Side-chain swaps in an antibody Fv against a DUF1484 family protein

The target is a DUF1484 family protein from Burkholderiales: MEQKRKFVNQIVEMERLNRECAALIASAVSLDMGVPIERQQCRDSMRALRTLLVDMRTRSLQVEMYIAEYSDLTAASNDNIK

The starting binder is an antibody Fv, with VH and VL each numbered sequentially: VH: QVQLQESGPGLVKPSETLSLTCTVSGFSVSDYDLHWVRQAPGKGLEWLGVIESSGKTYYNTPFTSRLTISVDTSKNQFSLKLSSVTAADTAVYYCARTDDKGSTHWGQGTLVTVSS VL: EIVLTQSPDFQSVTPKEKVTITCRASQSVSVLVHWYQQKPDQSPKLLIKHARILESGIPSRFSGSGSGTDFTLTINSLEAEDAATYYCQQRYSYPFTFGQGTKLEIK

Computed backbone of the complex, before any changes:
């Protein structure tokens, strides 16, 4: 129960982060690199995006750890008779 | 365990250079973004600048001509130098780290008084 | 520079009440807002990162919400130890500016 709640919480947070990453990318797509203020906006968006991508990577690894833990419990249960 | 500790003179004369060192443990200064923040007595928090893990520095606009942030990897320290100080620079100075999950870790702060 | 305006500046509150503090940014900062608690003579303590994520070790009575320009810190069922000054900080664009602070006192 607690393990399943931790797994779902990580997925929900990753989905939220993905929406924000997409918004940052979308805001950058229309920027004109020939305009100084739009260049600065793009730099800010890319720095912010890098920050969110690191957070997302960390959460993805956490989910992978939860899946491995679940698989070990399932495999141990199946091997009990041996 | 992550720890940051500010050190330096508590009293600096006007027009001189304020110099502080942040000694860290539990991580390498080269791996994370490292910030300086200050707080004048009874006032709010003011971001001063950052040295990114790449070595690139960014300073808050009022400080671009007076502030230097640098790192010493051999001592696992990073430092702040603020030149031409006045009484307006009297504050508690904090060093802080941002980790790869966005969490911030702060030193205890050190009071620097600028007075004749 | 991005200006953060907190509201209220000061609030005196009875224990167990719900407290809401707002932070408004002068332009969009995505979800890149942190909330801090600071008690007298202490360094700031991170409560909420990226607008909504509770920092490890922080009690669940603290929560955050918002994106873009409008952000809220909520304390459900205030405890006596929650008397402090609270700051928001945007981390979207250098300089990483702070709000002016909100002081909470216990009646």
């Amino acid at each position: 129960m607690e393990q399943k709640r931790k797994f779902v919480n990580q997925i929900v947070e990753m989905e939220r982060l993905n929406r924000e990453c997409a918004a940052l990318i979308a805001s950058a797509v229309s920027l004109d690199m020939g305009v100084p203020i739009e260049r600065q906006q793009c730099r800010d968006s890319m720095r912010a995006l890098r920050t969110l991508l690191v957070d997302m990577r960390t959460r993805s690894l956490q989910v992978e750890m939860y899946i491995a833990e679940y698989s070990d419990l399932t495999a141990a249960s199946n091997d009990n008779i041996k | 365990q992550v720890q940051l500790q500010e050190s330096g003179p508590g009293l600096v004369k006007p027009s001189e250079t304020l110099s502080l060192t942040c000694t860290v443990s539990g991580f390498s200064v080269s791996d994370y973004d490292l910030h300086w923040v200050r707080q004048a007595p009874g006032k709010g928090l003011e971001w001063l600048g950052v040295i990114e893990s790449s070595g690139k520095t960014y300073y808050n606009t009022p400080f671009t001509s007076r502030l230097t942030i640098s790192v010493d990897t051999s001592k696992n320290q990073f430092s702040l130098k603020l030149s031409s100080v006045t009484a307006a620079d009297t504050a508690v100075y904090y060093c802080a780290r941002t980790d790869d999950k966005g969490s911030t870790h702060w030193g205890q702060g050190t009071l620097v008084t600028v007075s004749s | 520079e991005i200006v953060l305006t907190q509201s209220p500046d000061f609030q005196s509150v009875t224990p167990k009440e719900k407290v809401t503090i707002t932070c408004r940014a002068s332009q969009s900062v995505s979800v890149l807002v942190h909330w801090y608690q600071q008690k007298p003579d202490q360094s700031p303590k991170l409560l909420i990162k990226h607008a909504r994520i509770l920092e490890s070790g922080i009690p669940s009575r603290f929560s955050g919400s918002g994106s873009g320009t409008d952000f809220t810190l909520t304390i459900n069922s205030l405890e006596a130890e929650d008397a402090a000054t609270y700051y928001c900080q945007q981390r979207y664009s250098y300089p990483f500016t702070f709000g002016q602070g909100t002081k909470l006192e216990i009646k």

All the complexes here are computer models, and the binding outcomes drawn from them are predictions, not measurements.

The first trial swaps H to N at VL position 50, in CDR-L2, where the histidine rests against target T51. The variant's predicted affinity increases. The asparagine only grazes T51, while the backbone of VL Y92 gains a hydrogen bond to target R47. A smaller side chain may let the neighboring loops settle better. The swap is kept.

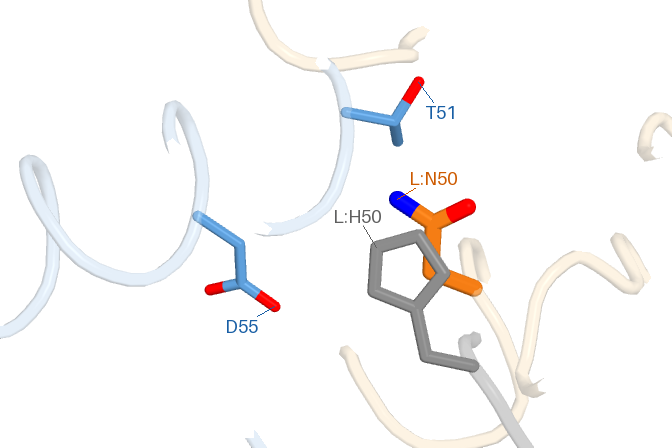
H to N at VL position 50, with the old side chain gray, the new one orange, and target T51 and D55 blue. Each close-up shows one of several predicted models, with close polar atoms joined by dashes; a bond that most other predictions lack is treated as absent in the text.

Next comes S to D at VL position 93, in CDR-L3, where the serine hydrogen-bonds to target D44. This binder is predicted to be far looser than the best design so far. It has no reliable modeled placement, but repulsion between the new aspartate and D44 is a plausible cause.

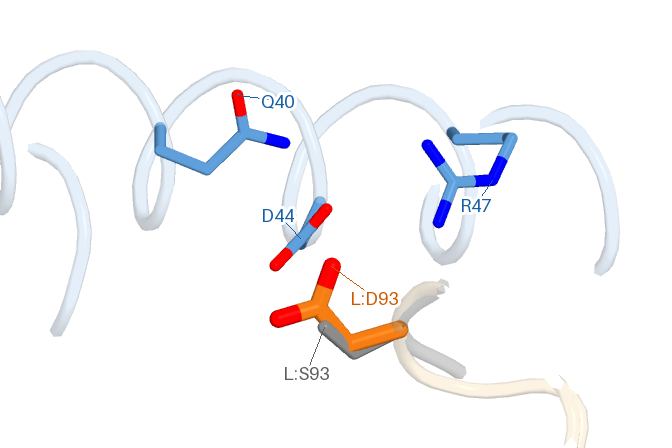
S to D at VL position 93, overlaid on the earlier pose, with target Q40, D44 and R47.

In CDR-L1, S to N at VL position 30 replaces a serine that hydrogen-bonds to target E20. Once this swap is made, the modeled interaction is undermined. The asparagine keeps that bond and also leans against E20, so the contacts do not explain the loss.

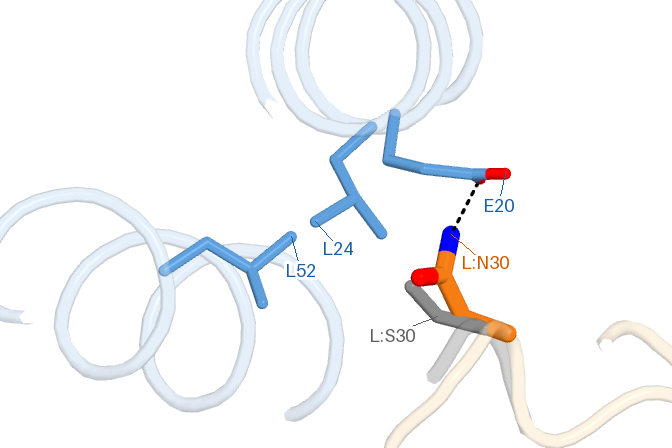
S to N at VL position 30, with target E20, L24 and L52.

F to L at VL position 96 changes a CDR-L3 residue that only brushes target R47. The swap makes predicted binding weaker. The leucine has no consistent contact with the target, and VL S30 loses its hydrogen bond to target E20. Perhaps the phenylalanine ring supports the binding loops from behind.

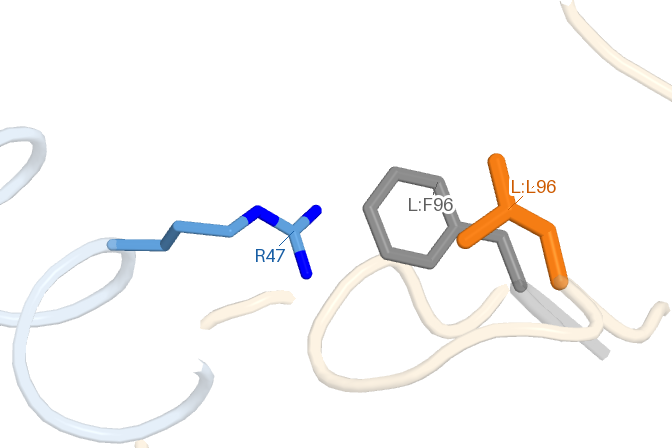
F to L at VL position 96, with target R47.

S to Y at VL position 30 again replaces the serine bonded to target E20. The swap renders the binder more potent in the model. The tyrosine lies against target A23 and L24. Elsewhere, VL V31 meets target L52 and VH K101 meets target V54, while VL L32 leaves target T51. The ring probably covers a nonpolar patch that neither serine nor asparagine can, and it carries forward.

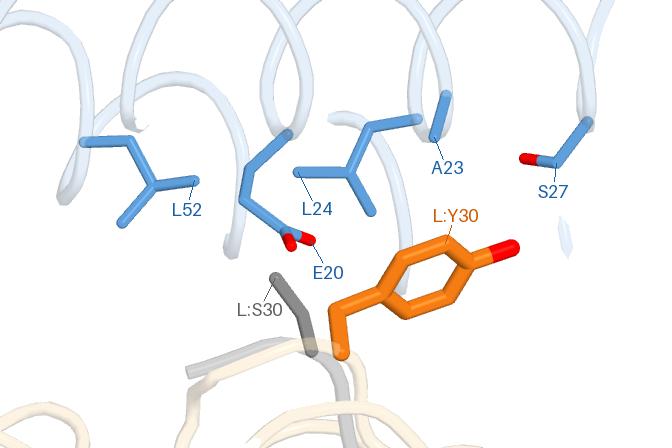
S to Y at VL position 30, with target E20, A23, L24, S27 and L52.

I to H at VL position 53 alters a CDR-L2 residue just within reach of target D55 and R59. Relative to the best design so far, the predicted interaction is neither stronger nor weaker. The histidine skims the same residues, suggesting that neither side chain contributes much. The isoleucine stays.

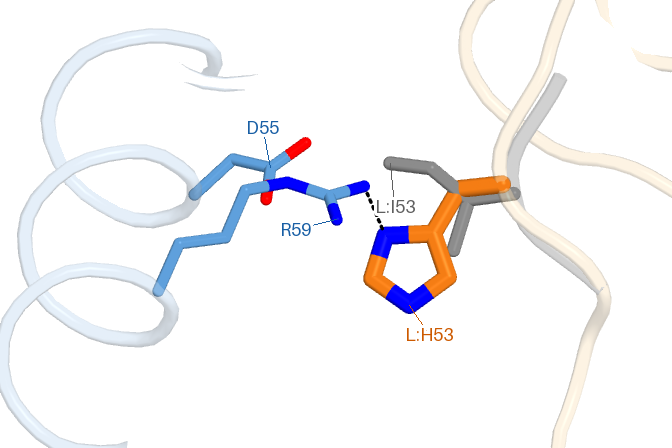
I to H at VL position 53, with target D55 and R59.

In CDR-H3, D to N at VH position 100 removes the charge from a residue that lightly touches target V54. Predicted affinity decreases sharply. The Fv adopts a different pose, with the asparagine grazing target A22, A23 and A26. The negative charge may help favor the earlier orientation, although the aspartate's own contacts do not show how.

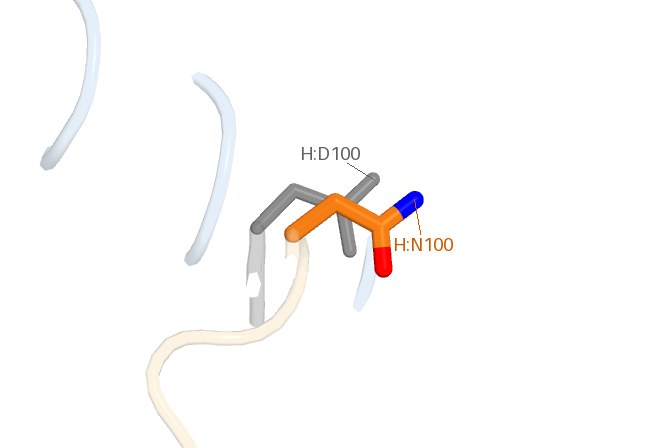
D to N at VH position 100, with the old binder overlaid on the new pose.

The next trial pairs K to S at VH position 101 with R to W at VL position 52. The CDR-H3 lysine rests on target V54. The CDR-L2 arginine forms a salt bridge with target E13 but also presses against the similarly charged target R16. The resulting binder is predicted to be tighter than the best design so far.

The tryptophan hydrogen-bonds to E13 and spreads over target R16, L17 and E20, while the serine only skims target T51 and V54. The backbone of VL framework residue G66 now bonds to R16, VL Y30 reaches target S27 and VH D100 settles on V54, though VL Y92 loses its packing with target A48. Trading charge repulsion for a broad ring plausibly helps, but this trial cannot separate the two swaps. Both are kept.

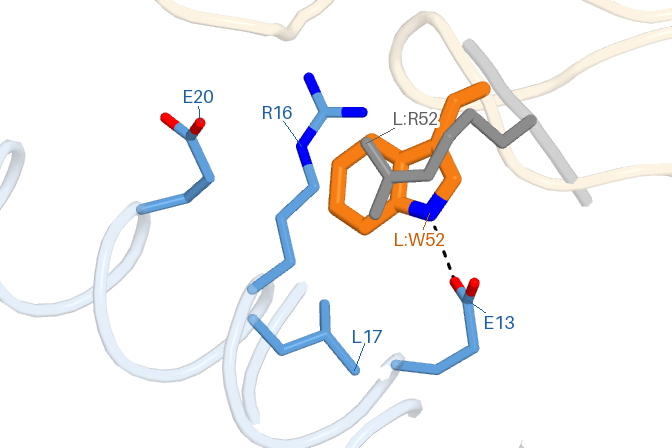
R to W at VL position 52, with target E13, R16, L17 and E20.

W to T at VL position 52 puts a small polar residue in place of the ring that contacts target E13, R16, L17 and E20. With this swap, the computed interaction weakens. The threonine offers only a hydrogen bond to R16, and VL Y30 slips off target S27. New packing elsewhere, including VL I53 on target D55, apparently cannot replace the surface that tryptophan covers.

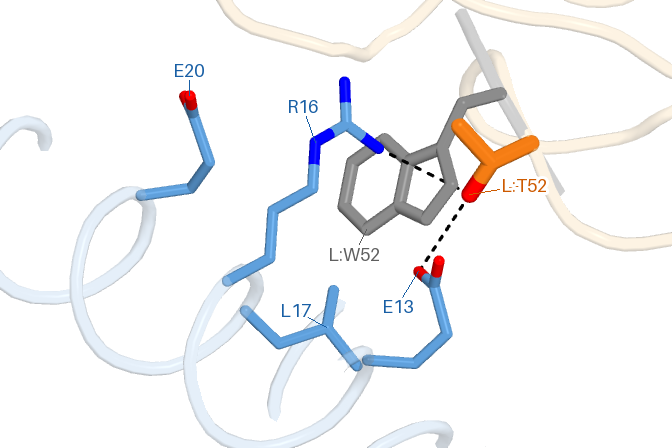
W to T at VL position 52, with target E13, R16, L17 and E20.

W to Y at VL position 52 offers a different aromatic ring to the same stretch of target helix. This makes predicted binding weaker. The tyrosine still rests on target R16, but loses the E13 bond and the packing with L17 and E20. VL S67 gains a hydrogen bond to E20 as VL G66 loses its own to R16. The site seems to suit tryptophan's larger ring system and its NH donor.

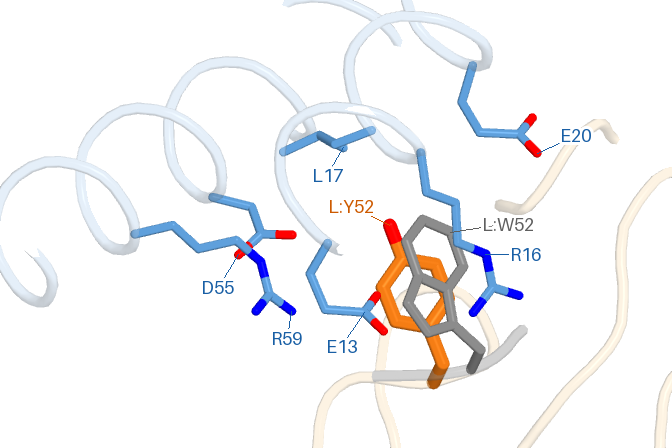
W to Y at VL position 52, with target E13, R16, L17 and E20 among the residues shown.

S to A at VL position 93 removes the hydroxyl from the serine that bonds to target D44. The modeled binder is about as potent as before. The alanine makes only glancing contact with target D44 and R47, so the bond looks dispensable, and the earlier aspartate probably suffers from what it adds. The serine stays.

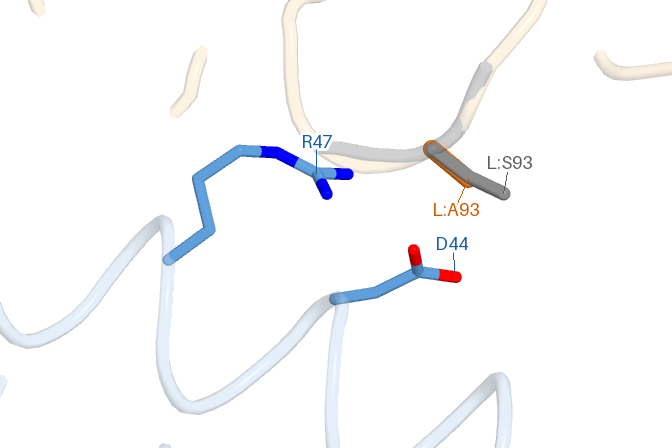
S to A at VL position 93, with target D44 and R47.

Y to T at VL position 92 replaces a CDR-L3 tyrosine that lies against target D44 and S45, hydrogen-bonds to S45, and bonds through its backbone to target R47. Relative to the best design so far, the predicted interaction is far weaker. The threonine scarcely reaches target D44, R47 and A48, and VL Y30 and W52 lose contacts too. The tyrosine's bulk may steady the wider interface.

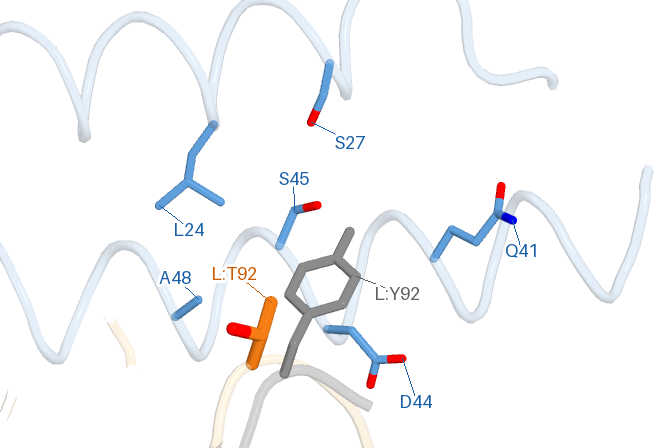
Y to T at VL position 92, with target L24, S27, Q41, D44, S45 and A48.

Y to D at VL position 94 exchanges a CDR-L3 ring resting on target R47 for an acid. The variant's predicted affinity falls steeply. The aspartate forms salt bridges with target R43 and R47 and a hydrogen bond to target Q40, but sits close to the negative target D44. Contacts also shift elsewhere, with VH D100 leaving target V54 for a salt bridge with target R50. Repulsion and lost packing probably outweigh the new charge pairs.

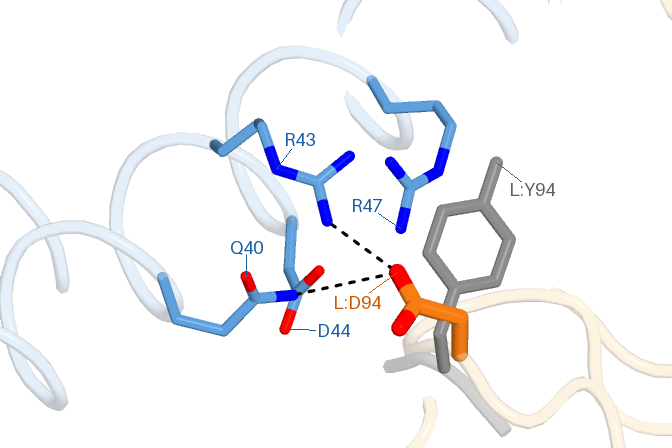
Y to D at VL position 94, with target Q40, R43, D44 and R47.

D to E at VH position 100 lengthens the acid that now rests on target V54. This binder is predicted to be on par with the best design so far. The glutamate only brushes target T51 and V54. Alongside the asparagine result, this suggests that charge matters more here than exact fit. The aspartate stays.

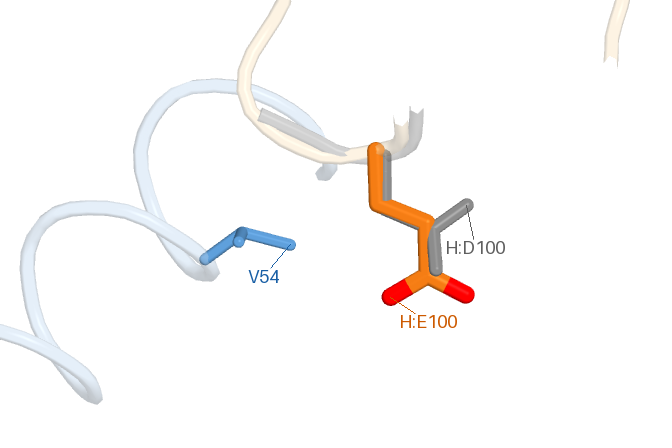
D to E at VH position 100, with target V54.

Another trial combines E to W at VH position 52, in CDR-H2, with Y to W at VL position 94. Both old residues engage target R47, the glutamate through a salt bridge and the tyrosine through packing. Once the swaps are made, the predicted interaction is severely undermined, and the pose is uncertain. Losing the salt bridge or crowding R47 could be responsible, but neither swap is tested alone.

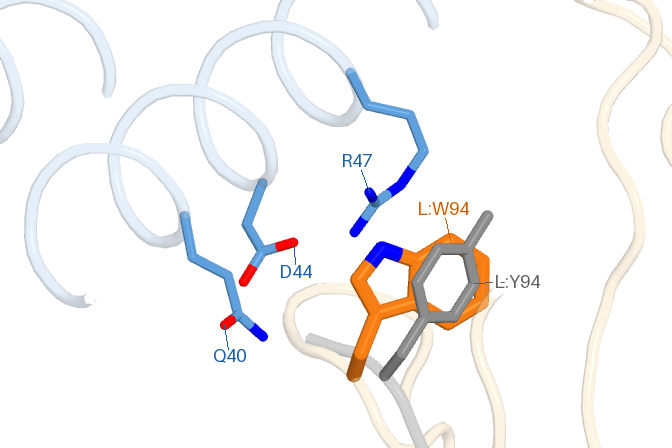
Y to W at VL position 94, with target Q40, D44 and R47.

Y to K at VL position 92 puts a positive charge where the ring meets target D44 and S45. The swap makes predicted binding far weaker. With no dependable pose, the new contacts are unknown. A flexible lysine apparently cannot stand in for the ring, even with an acid nearby.

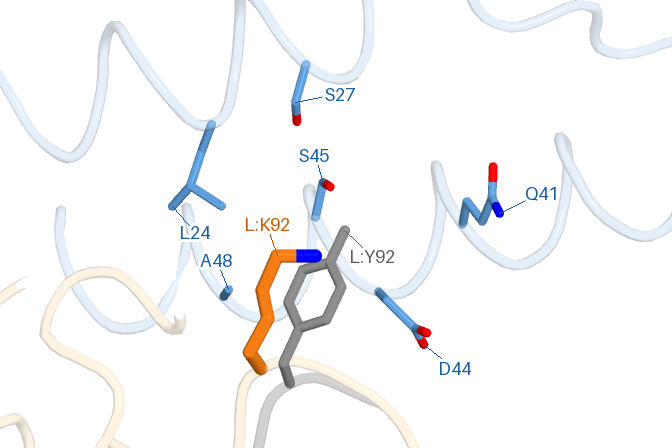
Y to K at VL position 92, with target L24, S27, Q41, D44, S45 and A48.

Y to R at VL position 92 comes together with S to N at VL position 93, replacing the tyrosine on target D44 and S45 and the serine bonded to D44. The pair renders the binder much less potent in the model, and no trustworthy pose emerges. The other swaps at VL position 92 make the missing tyrosine a likely cause, though the asparagine may contribute.

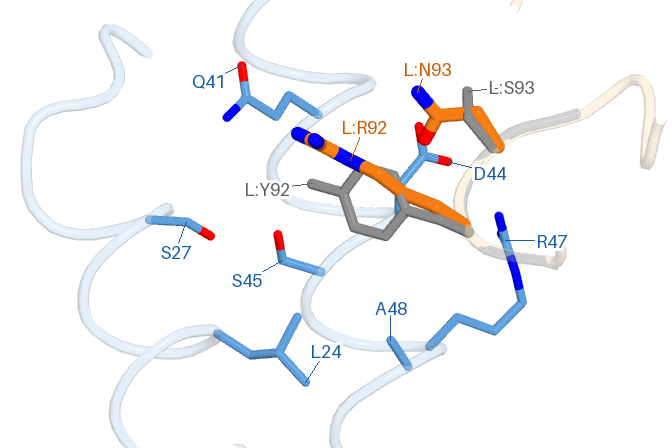
Y to R at VL position 92 and S to N at VL position 93, overlaid on the earlier pose, with target residues including D44, S45 and R47.

In CDR-L2, N to H at VL position 50 is paired with W to S at VL position 52. The asparagine by now rests on target L52, and the tryptophan contacts target E13, R16, L17 and E20. Relative to the best design so far, the modeled interaction is weaker. The histidine lies against target T51 and L52, and both its backbone and the serine bond to R16. The backbones of VH D100 and G102 gain bonds to T51. These additions seem not to repay the lost tryptophan packing, though earlier trials suggest that either swap could hurt.

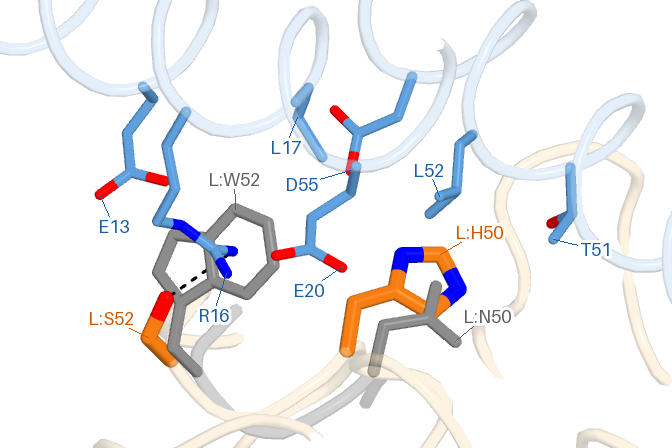
N to H at VL position 50 and W to S at VL position 52, with target residues including E13, R16, T51 and L52.

The best design overall carries S to Y at VL position 30, H to N at VL position 50, R to W at VL position 52 and K to S at VH position 101. Its interface is modeled with confidence, and it is predicted to bind far better than the start.

Its sequence is: VH: QVQLQESGPGLVKPSETLSLTCTVSGFSVSDYDLHWVRQAPGKGLEWLGVIESSGKTYYNTPFTSRLTISVDTSKNQFSLKLSSVTAADTAVYYCARTDDSGSTHWGQGTLVTVSS VL: EIVLTQSPDFQSVTPKEKVTITCRASQSVYVLVHWYQQKPDQSPKLLIKNAWILESGIPSRFSGSGSGTDFTLTINSLEAEDAATYYCQQRYSYPFTFGQGTKLEIK

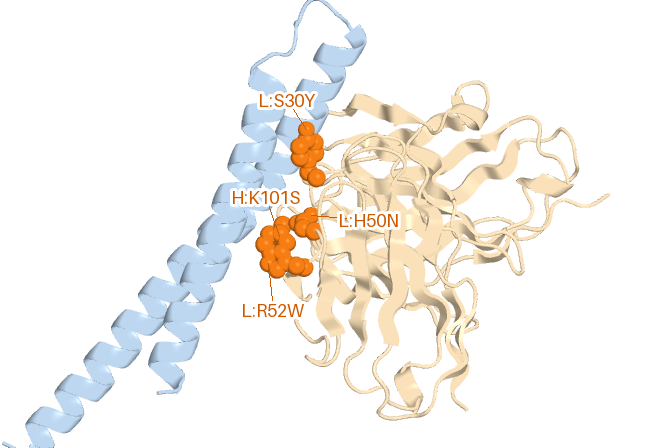
The whole final complex, with the target pale blue, the binder pale orange and the side chains that differ from the start as orange spheres.

Against this helical surface, the predictions favor an interface carried mainly by VL aromatic rings. They prefer tyrosine at VL position 30 over target A23, L24 and S27, tryptophan at VL position 52 along target E13, R16, L17 and E20, and tyrosine at VL position 92 against target D44 and S45. Around target R47, they favor keeping VL Y94 and the salt bridge from VH E52. In supporting roles, they prefer an acid at VH position 100, asparagine over histidine at VL position 50, and phenylalanine over leucine at VL position 96.

The models tolerate histidine at VL position 53 and alanine at VL position 93. They argue against placing an acid near target D44, neutralizing VH position 100, or trading a well-seated ring for a smaller or charged side chain, even when that brings new hydrogen bonds or salt bridges.